Target, the periplasmic heavy metal sensor from Telmatospirillum (possibly one domain of it): MVRQQFVAATRRMREMRAPPRRRNSVRSILLAVSLGLNLFLAGWEVTQHFGPSPYSKPHPAPETVAEAIANSLPAGDADILRKAFVEKRPALQEAREEYLNELARLRSIITTEPFDRDAFDASMSRMRATRQTERLLFGDTMRDVIPRLSPQGRQAFVAAHMGGRS

Starting nanobody, numbered sequentially along the chain: QVQLQESGGGLVQAGGSLRLSCKASGIISRIRRMTWYRQAPGKERELVALITRDGITATVDSVKGRFTISRDNVQNTVYLEMNNLKPEDTAVYYCNAVSAADRGSYWGQGTQVTVSS

The two are predicted to dock like this:
């Protein structure tokens, strides 16, 4: 997880500072790193949606991920998974629409003068909430599906998707 | 445009039960989803459960099987029924509503749940 990796790296950097420094300097550095991490995560989300990079959508829609998983399973197991996600489709589509709308609003906030910090913070919070909603719906669906898969289907799922790398 | 009022929090012993209520008022016809969040002291606010306008529900793994979200459309109230409560469930519980009409997200003031060991 990118966020977890940055937090760990930031903690390691703080622990590795060797020279004696005035306490005010240490507090200032810690505050700056924390602020920089928050701004980096916000900028990373914006860059992923607006950049010309082949990674402009690093967070594909939950339905796209579900279909990729289904394609890695035996046919009967794939049908079980597809049916479960059909039931969640209206909620997933609404959450995706909200995320995309909030991203468009965030773009407007970033480029409008004067910069409205309160609107920016609120937009970031709502964007995080819509991503949490997508992850919750996806995870809850997978939790209900996995026990229903055949033993072969569960082995295929683990082999394809739980190897720890994407 | 939407006002939310939580109730039903309190002090309960581990293993006990509480039912939280979130009553919505104002311009509520365009509410897409209602969500319970919680925030323990010193922790970030975390999502607990949601219910959509169409009745789709989901709950996070840590409370699955113990917490149930439901809705009464006559009373415009969403409930969080919490069973087998644990000390780690201690938090302020917040209700949230997302509205299509004004692209707004609305929060209640929160209700305290305290689970003693």
């Amino acid at each position: 997880m990118v966020r977890q990796q940055f937090v760990a790296a930031t903690r390691r950097m703080r622990e590795m500072r060797a020279p004696p420094r005035r306490r005010n300097s240490v507090r200032s550095i810690l505050l700056a790193v924390s602020l920089g991490l928050n701004l980096f995560l916000a900028g990373w989300e914006v860059t992923q949606h607006f950049g010309p990079s082949p990674y402009s959508k690093p967070h594909p829609a939950p339905e796209t991920v579900a279909e990729a998983i289904a394609n890695s399973l035996p046919a009967g197991d794939a049908d079980i998974l597809r049916k479960a996600f059909v039931e969640k489709r209206p909620a997933l589509q609404e959450a995706r629409e909200e995320y995309l709308n909030e991203l468009a609003r965030l773009r407007s906030i970033i480029t409008t003068e004067p910069f409205d910090r309160d609107a920016f913070d609120a937009s970031m919070s709502r964007m995080r909430a819509t991503r949490q909603t997508e992850r919750l719906l996806f995870g809850d669906t997978m939790r209900d599906v996995i026990p229903r898969l055949s033993p072969q289907g569960r082995q295929a799922f683990v082999a394809a998707h739980m190897g720890g790398r994407s | 445009q939407v006002q939310l009022q939580e109730s039903g929090g309190g002090l309960v012993q581990a293993g006990g039960s509480l039912r939280l209520s979130c009553k919505a008022s104002g311009i509520i016809s365009r509410i897409r989803r209602m969500t319970w969040y919680r925030q323990a002291p010193g922790k970030e606010r975390e999502l607990v459960a949601l219910i959509t306008r169409d009745g789709i529900t989901a709950t996070v793994d840590s409370v699955k099987g113990r917490f149930t979200i439901s809705r009464d459309n006559v009373q415009n109230t969403v409930y969080l029924e919490m069973n087998n409560l644990k000390p780690e469930d201690t938090a302020v519980y917040y209700c949230n509503a997302v509205s299509a009409a004004d692209r707004g997200s609305y929060w209640g003031q929160g209700t305290q749940v305290t689970v003693s060991s």

All structures and effects on binding here are informed guesses from computation, not measurements.

## Design 1: T52R, R103F

With T52R and R103F in place, predicted binding is far weaker than for the starting nanobody. In the binder, T52 of CDR2 only grazes target A91, and R103 of CDR3 has no stable partner. The variant cannot be placed reliably on the target, so its new contacts are unknown. A long, charged arginine may fit poorly beside A91, but the two replacements cannot be judged separately. The starting nanobody remains the current lead.

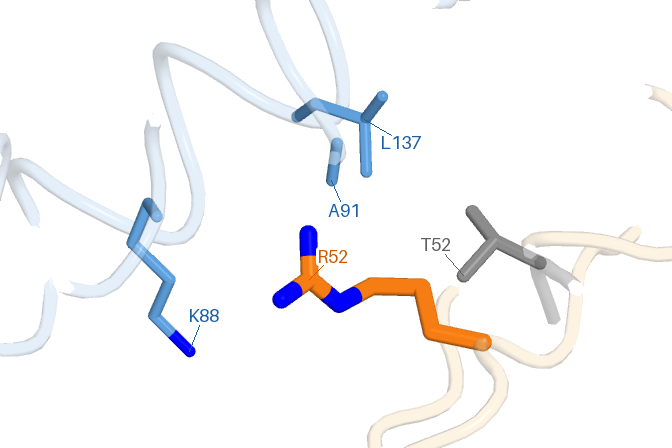
T52R near target K88, A91 and L137, with the old side chain gray, the new one orange and target residues blue. In every panel, a dashed line is a polar contact in that particular model; some don't hold up in repeat predictions, and the text doesn't count them.

## Design 2: R33Y, G104L

The R33Y, G104L variant looks like a much worse binder than the current lead in the prediction. Binder R33, in CDR1, forms a salt bridge with target E98 and rests against T133, while binder G104 makes no lasting contact. No dependable complex emerges. Tyrosine cannot supply the positive charge that pairs with E98, which is a plausible cause, although leucine also removes glycine's flexibility from CDR3. Neither replacement is kept.

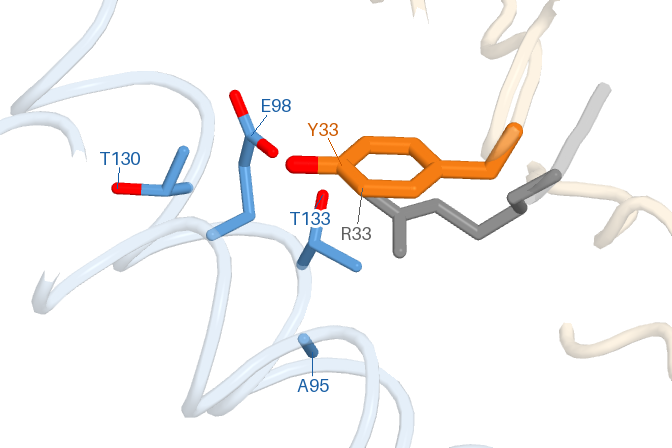
R33Y beside target A95, E98, T130 and T133.

## Design 3: R33F, T57N

The binder receives R33F and T57N, and the computed outcome is a steep decline in binding. The model again finds no convincing arrangement. Phenylalanine gives up the salt bridge to target E98, and the CDR2 replacement alters a residue that hydrogen-bonds to target K88 through backbone. Such a bond need not depend on the side chain, so the lost charge, shared with design 2, is the likelier explanation. The current lead stands.

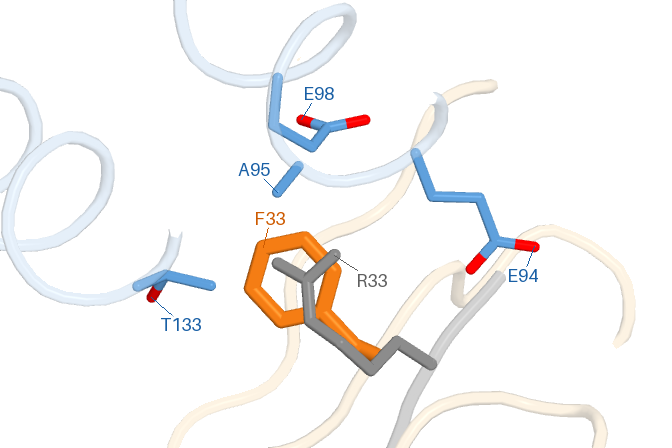
R33F among target E94, A95, E98 and T133.

## Design 4: D102N, R103F, G104D, S105P

Introducing D102N, R103F, G104D and S105P is expected to raise binding. None of the four original CDR3 residues holds a steady contact, and all the new ones do. N102 makes a backbone hydrogen bond with target R105, F103 lies against target E97, E98 and N101, D104 forms a salt bridge with target R105, and P105 meets target R126.

The phenyl ring can cover the hydrocarbon parts of polar helix side chains, while proline may steady the loop. The gain belongs to the group, and all four carry forward in the new lead.

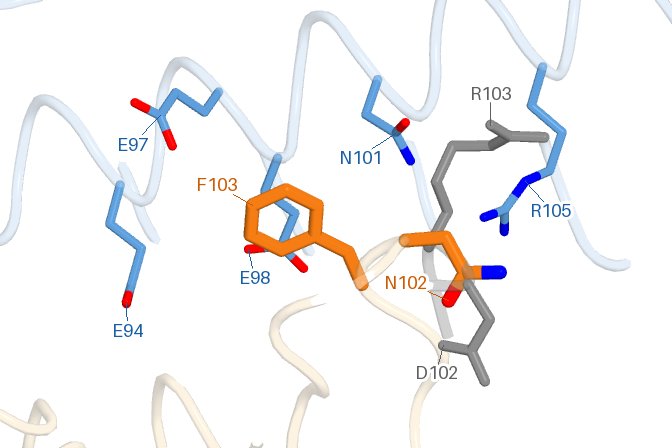
R103F and D102N facing target E94, E97, E98, N101 and R105.

## Design 5: V98I, S99A

With V98I and S99A in place, modelled binding is stronger than for the current lead. Binder position 98 only brushes target E98 before and after, and position 99 stays out of steady contact. Binder R32 even loses a salt bridge to target E94, so the contacts do not explain the gain. The more hydrophobic pair may help shape the base of CDR3. This design becomes the current lead.

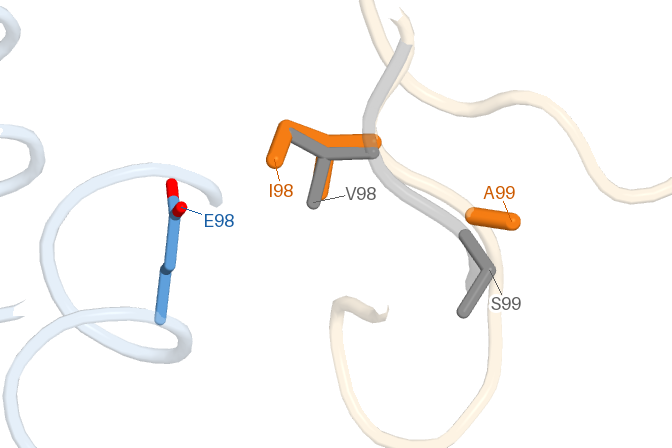
V98I and S99A near target E98.

## Design 6: N102Q, F103N

The N102Q, F103N variant is predicted to be a worse binder than the current lead. Q102 preserves the backbone hydrogen bond to target R105. N103, however, reaches only target E98, where phenylalanine also covered E97 and N101. The smaller contact surface probably accounts for the decline, which comes even though binder R32 regains its salt bridge to target E94. The lead is unchanged.

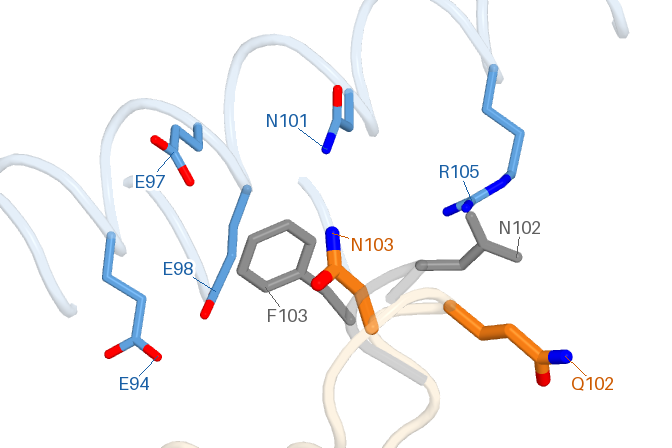
F103N and N102Q opposite target E94, E97, E98, N101 and R105.

## Design 7: N102I, F103N

Here the replacements are N102I and F103N, and the result is a large drop in predicted binding. I102 loses the hydrogen bond to target R105, and N103 merely skims target N101, E102, R105 and R126. Binder K64 also stops leaning on target R143. New salt bridges, from binder R32 to target E94 and E98 and from binder D104 to target R126, do not compensate.

This design differs from design 6 only at position 102, so isoleucine suits that spot less well than glutamine here, perhaps because its branched, nonpolar side chain disturbs the loop. Both replacements are dropped.

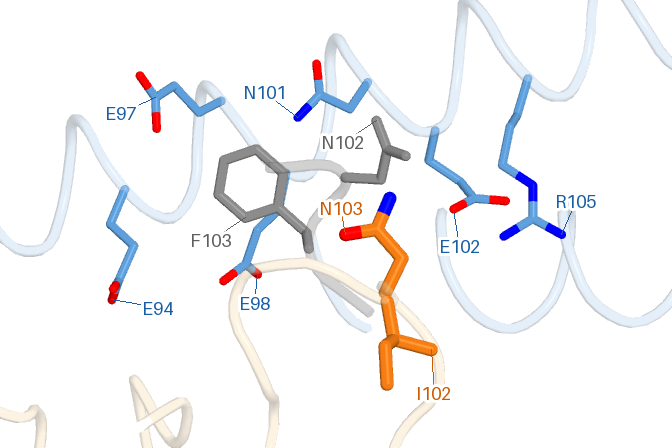
F103N and N102I with target E94, E97, E98, N101, E102 and R105.

## Design 8: R33I, L50F, I56V, F103K

Introducing R33I, L50F, I56V and F103K should lower binding sharply, according to the prediction. In the current lead, binder R33 pairs with target E94 and E98 and touches T133. Binder L50 sits on target L136 and L137, I56 on K88, P90 and A91, and F103 on E97, E98 and N101. The variant has no trustworthy placement. It removes a charge, resizes two hydrophobic side chains and loses the ring all at once, so no single cause can be named. None is carried forward.

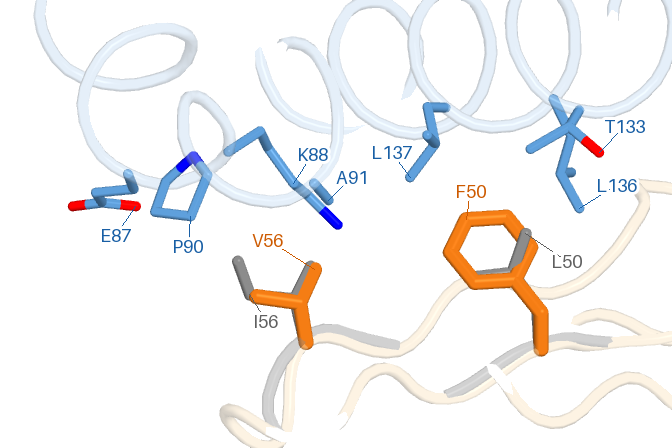
I56V and L50F, with the variant laid onto the earlier design's pose, near target K88, P90, A91, L136 and L137.

## Design 9: I56D, A58M

With I56D and A58M in place, computed binding is much weaker than for the current lead. Binder I56 normally provides a nonpolar surface for target K88, P90 and A91, and the small A58 fits against target L136 and D140. The variant's position on the target is too uncertain to read. Aspartate offers less hydrophobic surface than isoleucine, and methionine may need more room than the alanine site has. The lead stays as it is.

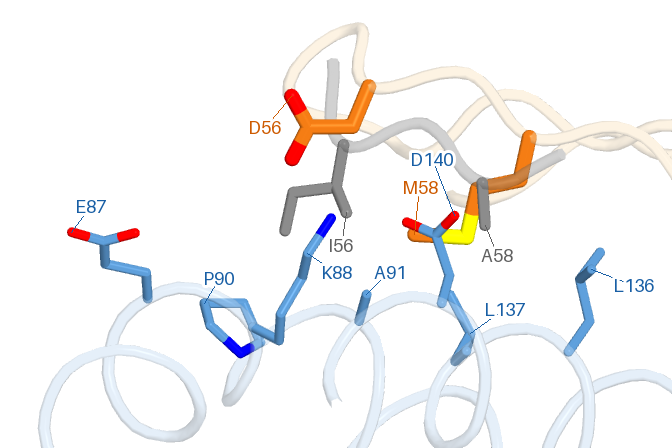
A58M and I56D beside target K88, P90, A91, L136 and D140.

## Design 10: T52V, F103H

The T52V, F103H variant comes out of the prediction as a far poorer binder than the current lead. Binder T52 now rests against target A91, and F103 spans target E97, E98 and N101. No reliable complex is found. Valine keeps threonine's shape but lacks its hydroxyl, while histidine is a smaller, more polar ring than phenylalanine. The old contacts do not explain why such modest changes cost so much, and neither is retained.

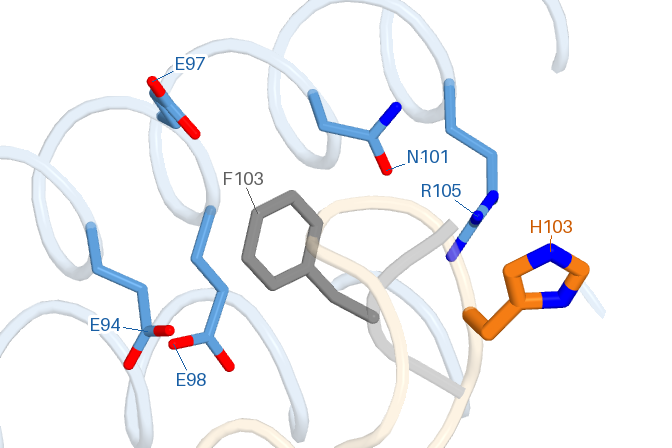
F103H, with the variant laid onto the earlier design's pose, near target E94, E97, E98, N101 and R105.

## Design 11: L50W, D54N

Two replacements are made in CDR2, L50W and D54N, and the predicted outcome is a severe decline in binding. Binder L50 makes hydrophobic contact with target L136 and L137, whereas D54 hardly reaches target P90. The model cannot settle on a binding mode. Tryptophan may crowd the target leucines, as phenylalanine may have done in design 8, though D54N could contribute. The current lead holds.

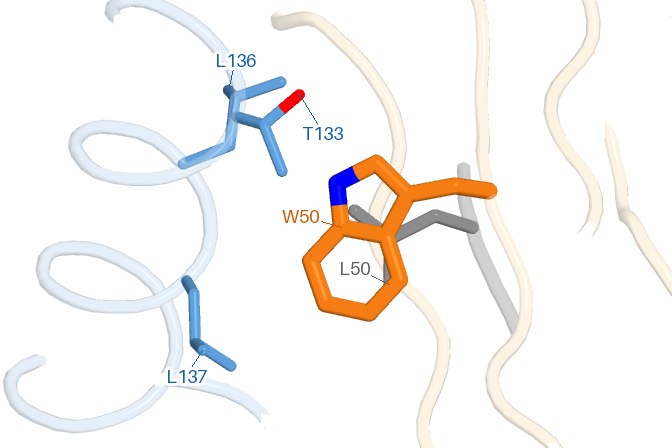
L50W next to target T133, L136 and L137.

## Design 12: R30T, I98V, N102D, F103R

Introducing R30T, I98V, N102D and F103R is predicted to lower binding. Binder position 30 has no steady contact either way, position 98 still grazes target E98, and D102 keeps the backbone bond to target R105. R103 only just reaches target R105, abandoning the surface that phenylalanine covered.

Binder A101 moves against target E97 and E98, and D104 gains a salt bridge with target R105. Meanwhile binder R33 loses target E94, and P105 loses target R126. The rearranged loop seems a poor substitute for the ring, and the lead is unchanged.

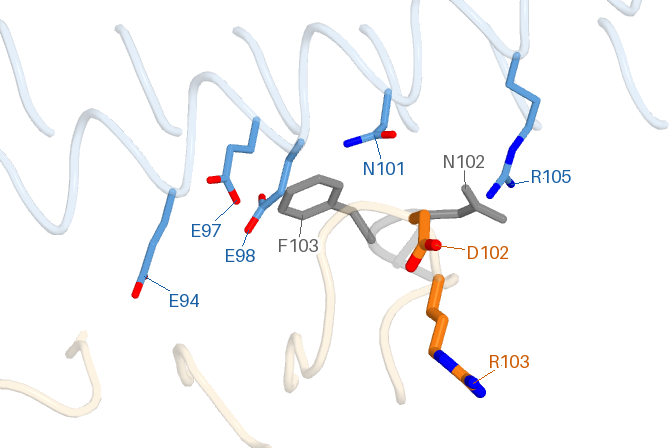
F103R and N102D near target E94, E97, E98, N101 and R105.

## Design 13: M34V, A100G

With M34V and A100G in place, binding is expected to be stronger than for the current lead. Neither position, in CDR1 and CDR3 respectively, contacts the target steadily before or after. Their neighbours shift instead. Binder F103 extends its contact to target E94, binder R32 trades its salt bridge with target E97 for one with E94, and binder R33 lets go of E94. The effect is presumably indirect, through how the loops sit. Both replacements enter the new lead.

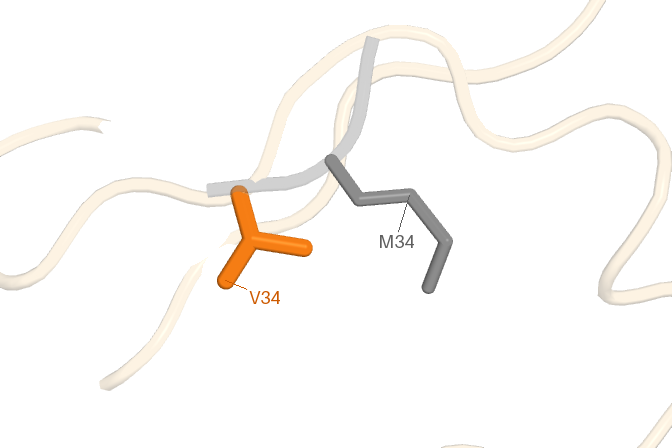
M34V, with no target residue close enough to be drawn.

## Design 14: R32T, L50P, A58Y, F103R

The R32T, L50P, A58Y, F103R variant looks, by computation, like a far worse binder than the current lead. It yields no credible complex. Threonine cannot reproduce binder R32's salt bridge to target E94, and F103R removes the ring from the same helix. Proline may distort the strand that presents binder L50 to target L136 and L137, and tyrosine may overfill the A58 site beside target L136 and D140. Any of these could be responsible, and all are discarded.

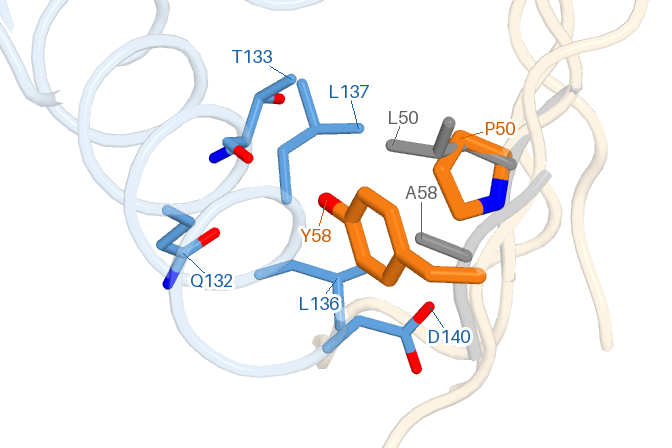
A58Y and L50P, with the variant laid onto the earlier design's pose, near target Q132, T133, L136, L137 and D140.

## Design 15: N102D, F103R

The binder takes N102D and F103R, and the modelled outcome is a decline in binding. D102 makes backbone hydrogen bonds with target N101 and R105. R103 forms a salt bridge with target E94 and lies along E97 and E98, but lacks phenylalanine's contact with N101. The contacts look reasonable and do not clearly explain the loss. An exposed salt bridge may be worth less than the surface a rigid ring buries, or the new charge at 102 may carry a cost. The lead keeps N102 and F103.

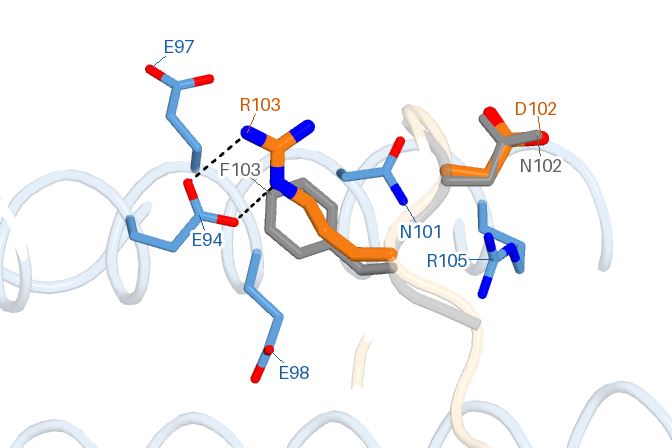
F103R and N102D against target E94, E97, E98, N101 and R105.

## Design 16: T59D, F103G

Introducing T59D and F103G is expected to lower binding greatly. Binder D59 retains threonine's backbone hydrogen bond to target R143 but brings a negative charge close to target D140. G103 has no side chain to cover target E94, E97, E98 and N101, and the nanobody shifts on the target. Charge repulsion and lost packing may both contribute. Neither replacement is adopted.

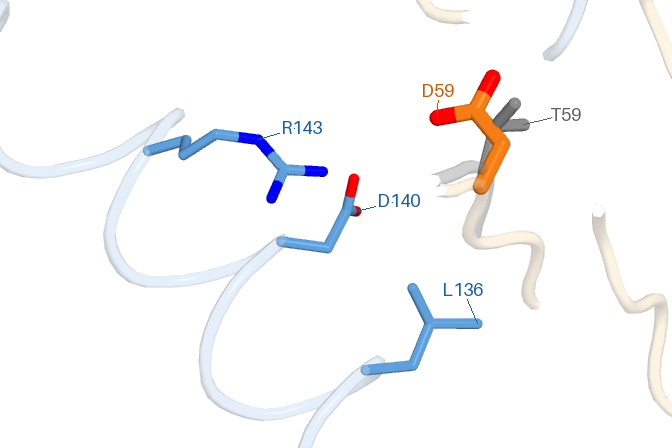
T59D near target L136, D140 and R143, with the old binder laid onto the new pose.

## Design 17: F103R, D104A

With F103R and D104A in place, predicted binding is weaker than for the current lead. Neither new residue holds a steady contact, so both the ring's broad footprint and binder D104's light touch on target R105 disappear. Binder A101 settles against target E97 and E98, R32 switches its salt bridge from target E94 to E97, and R33 leaves target T133. Losing the ring probably matters more, since D104 was doing little at the interface. The lead is unchanged.

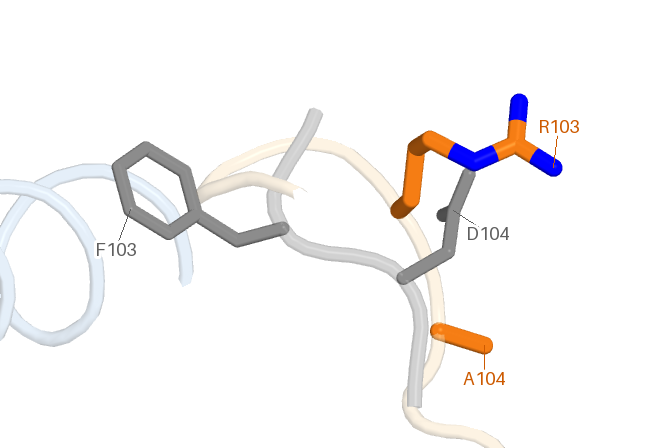
F103R and D104A, with the old binder laid onto the new pose and no target residue close enough to be drawn.

## The final design

The best design overall is design 13: QVQLQESGGGLVQAGGSLRLSCKASGIISRIRRVTWYRQAPGKERELVALITRDGITATVDSVKGRFTISRDNVQNTVYLEMNNLKPEDTAVYYCNAIAGANFDPYWGQGTQVTVSS

It carries M34V, V98I, S99A, A100G, D102N, R103F, G104D and S105P. Its interface is modelled with confidence, and it is predicted to bind far better than the starting nanobody.

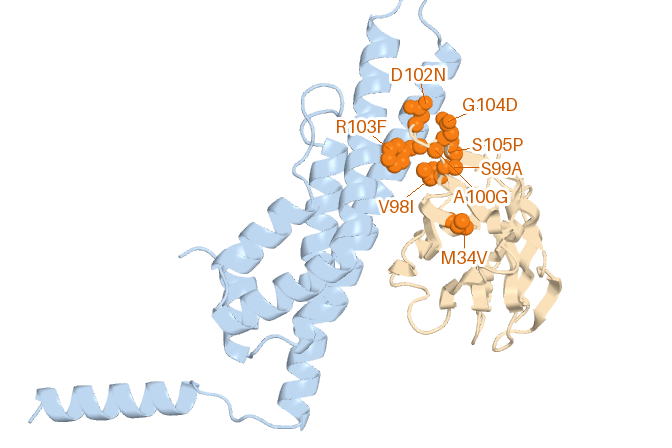
The whole final complex, with the target pale blue, the binder pale orange and side chains that differ from the start as orange spheres.

## What the target wants

Along the target helix bearing E94, E97, E98 and N101, the predictions favor positive charge beside a hydrophobic ring. Binder R32 and R33 pair with E94 and E98, while F103 covers the stretch. Every design that replaces one of these three fares worse, though always with other replacements present. Nearby, a polar residue at binder 102 maintains the backbone bond to target R105, and binder P105 meets target R126.

Around target L136 and L137, the predictions favor compact aliphatic side chains, supplied by binder L47, L50, A58 and V60. Binder I56 covers target K88, P90 and A91, with T52 alongside. Binder T57 and T59 make backbone bonds to target K88 and R143, and the framework residues D61 and K64 form salt bridges with target R143 and D140, respectively.

The predictions argue against bulky side chains at binder 50, 52 and 58, an acid at 56 or 59, isoleucine at 102, and trading F103 for a small, polar or charged residue. They favor keeping the CDR2 and framework contacts intact while adjusting CDR3 and the residues that support the loops.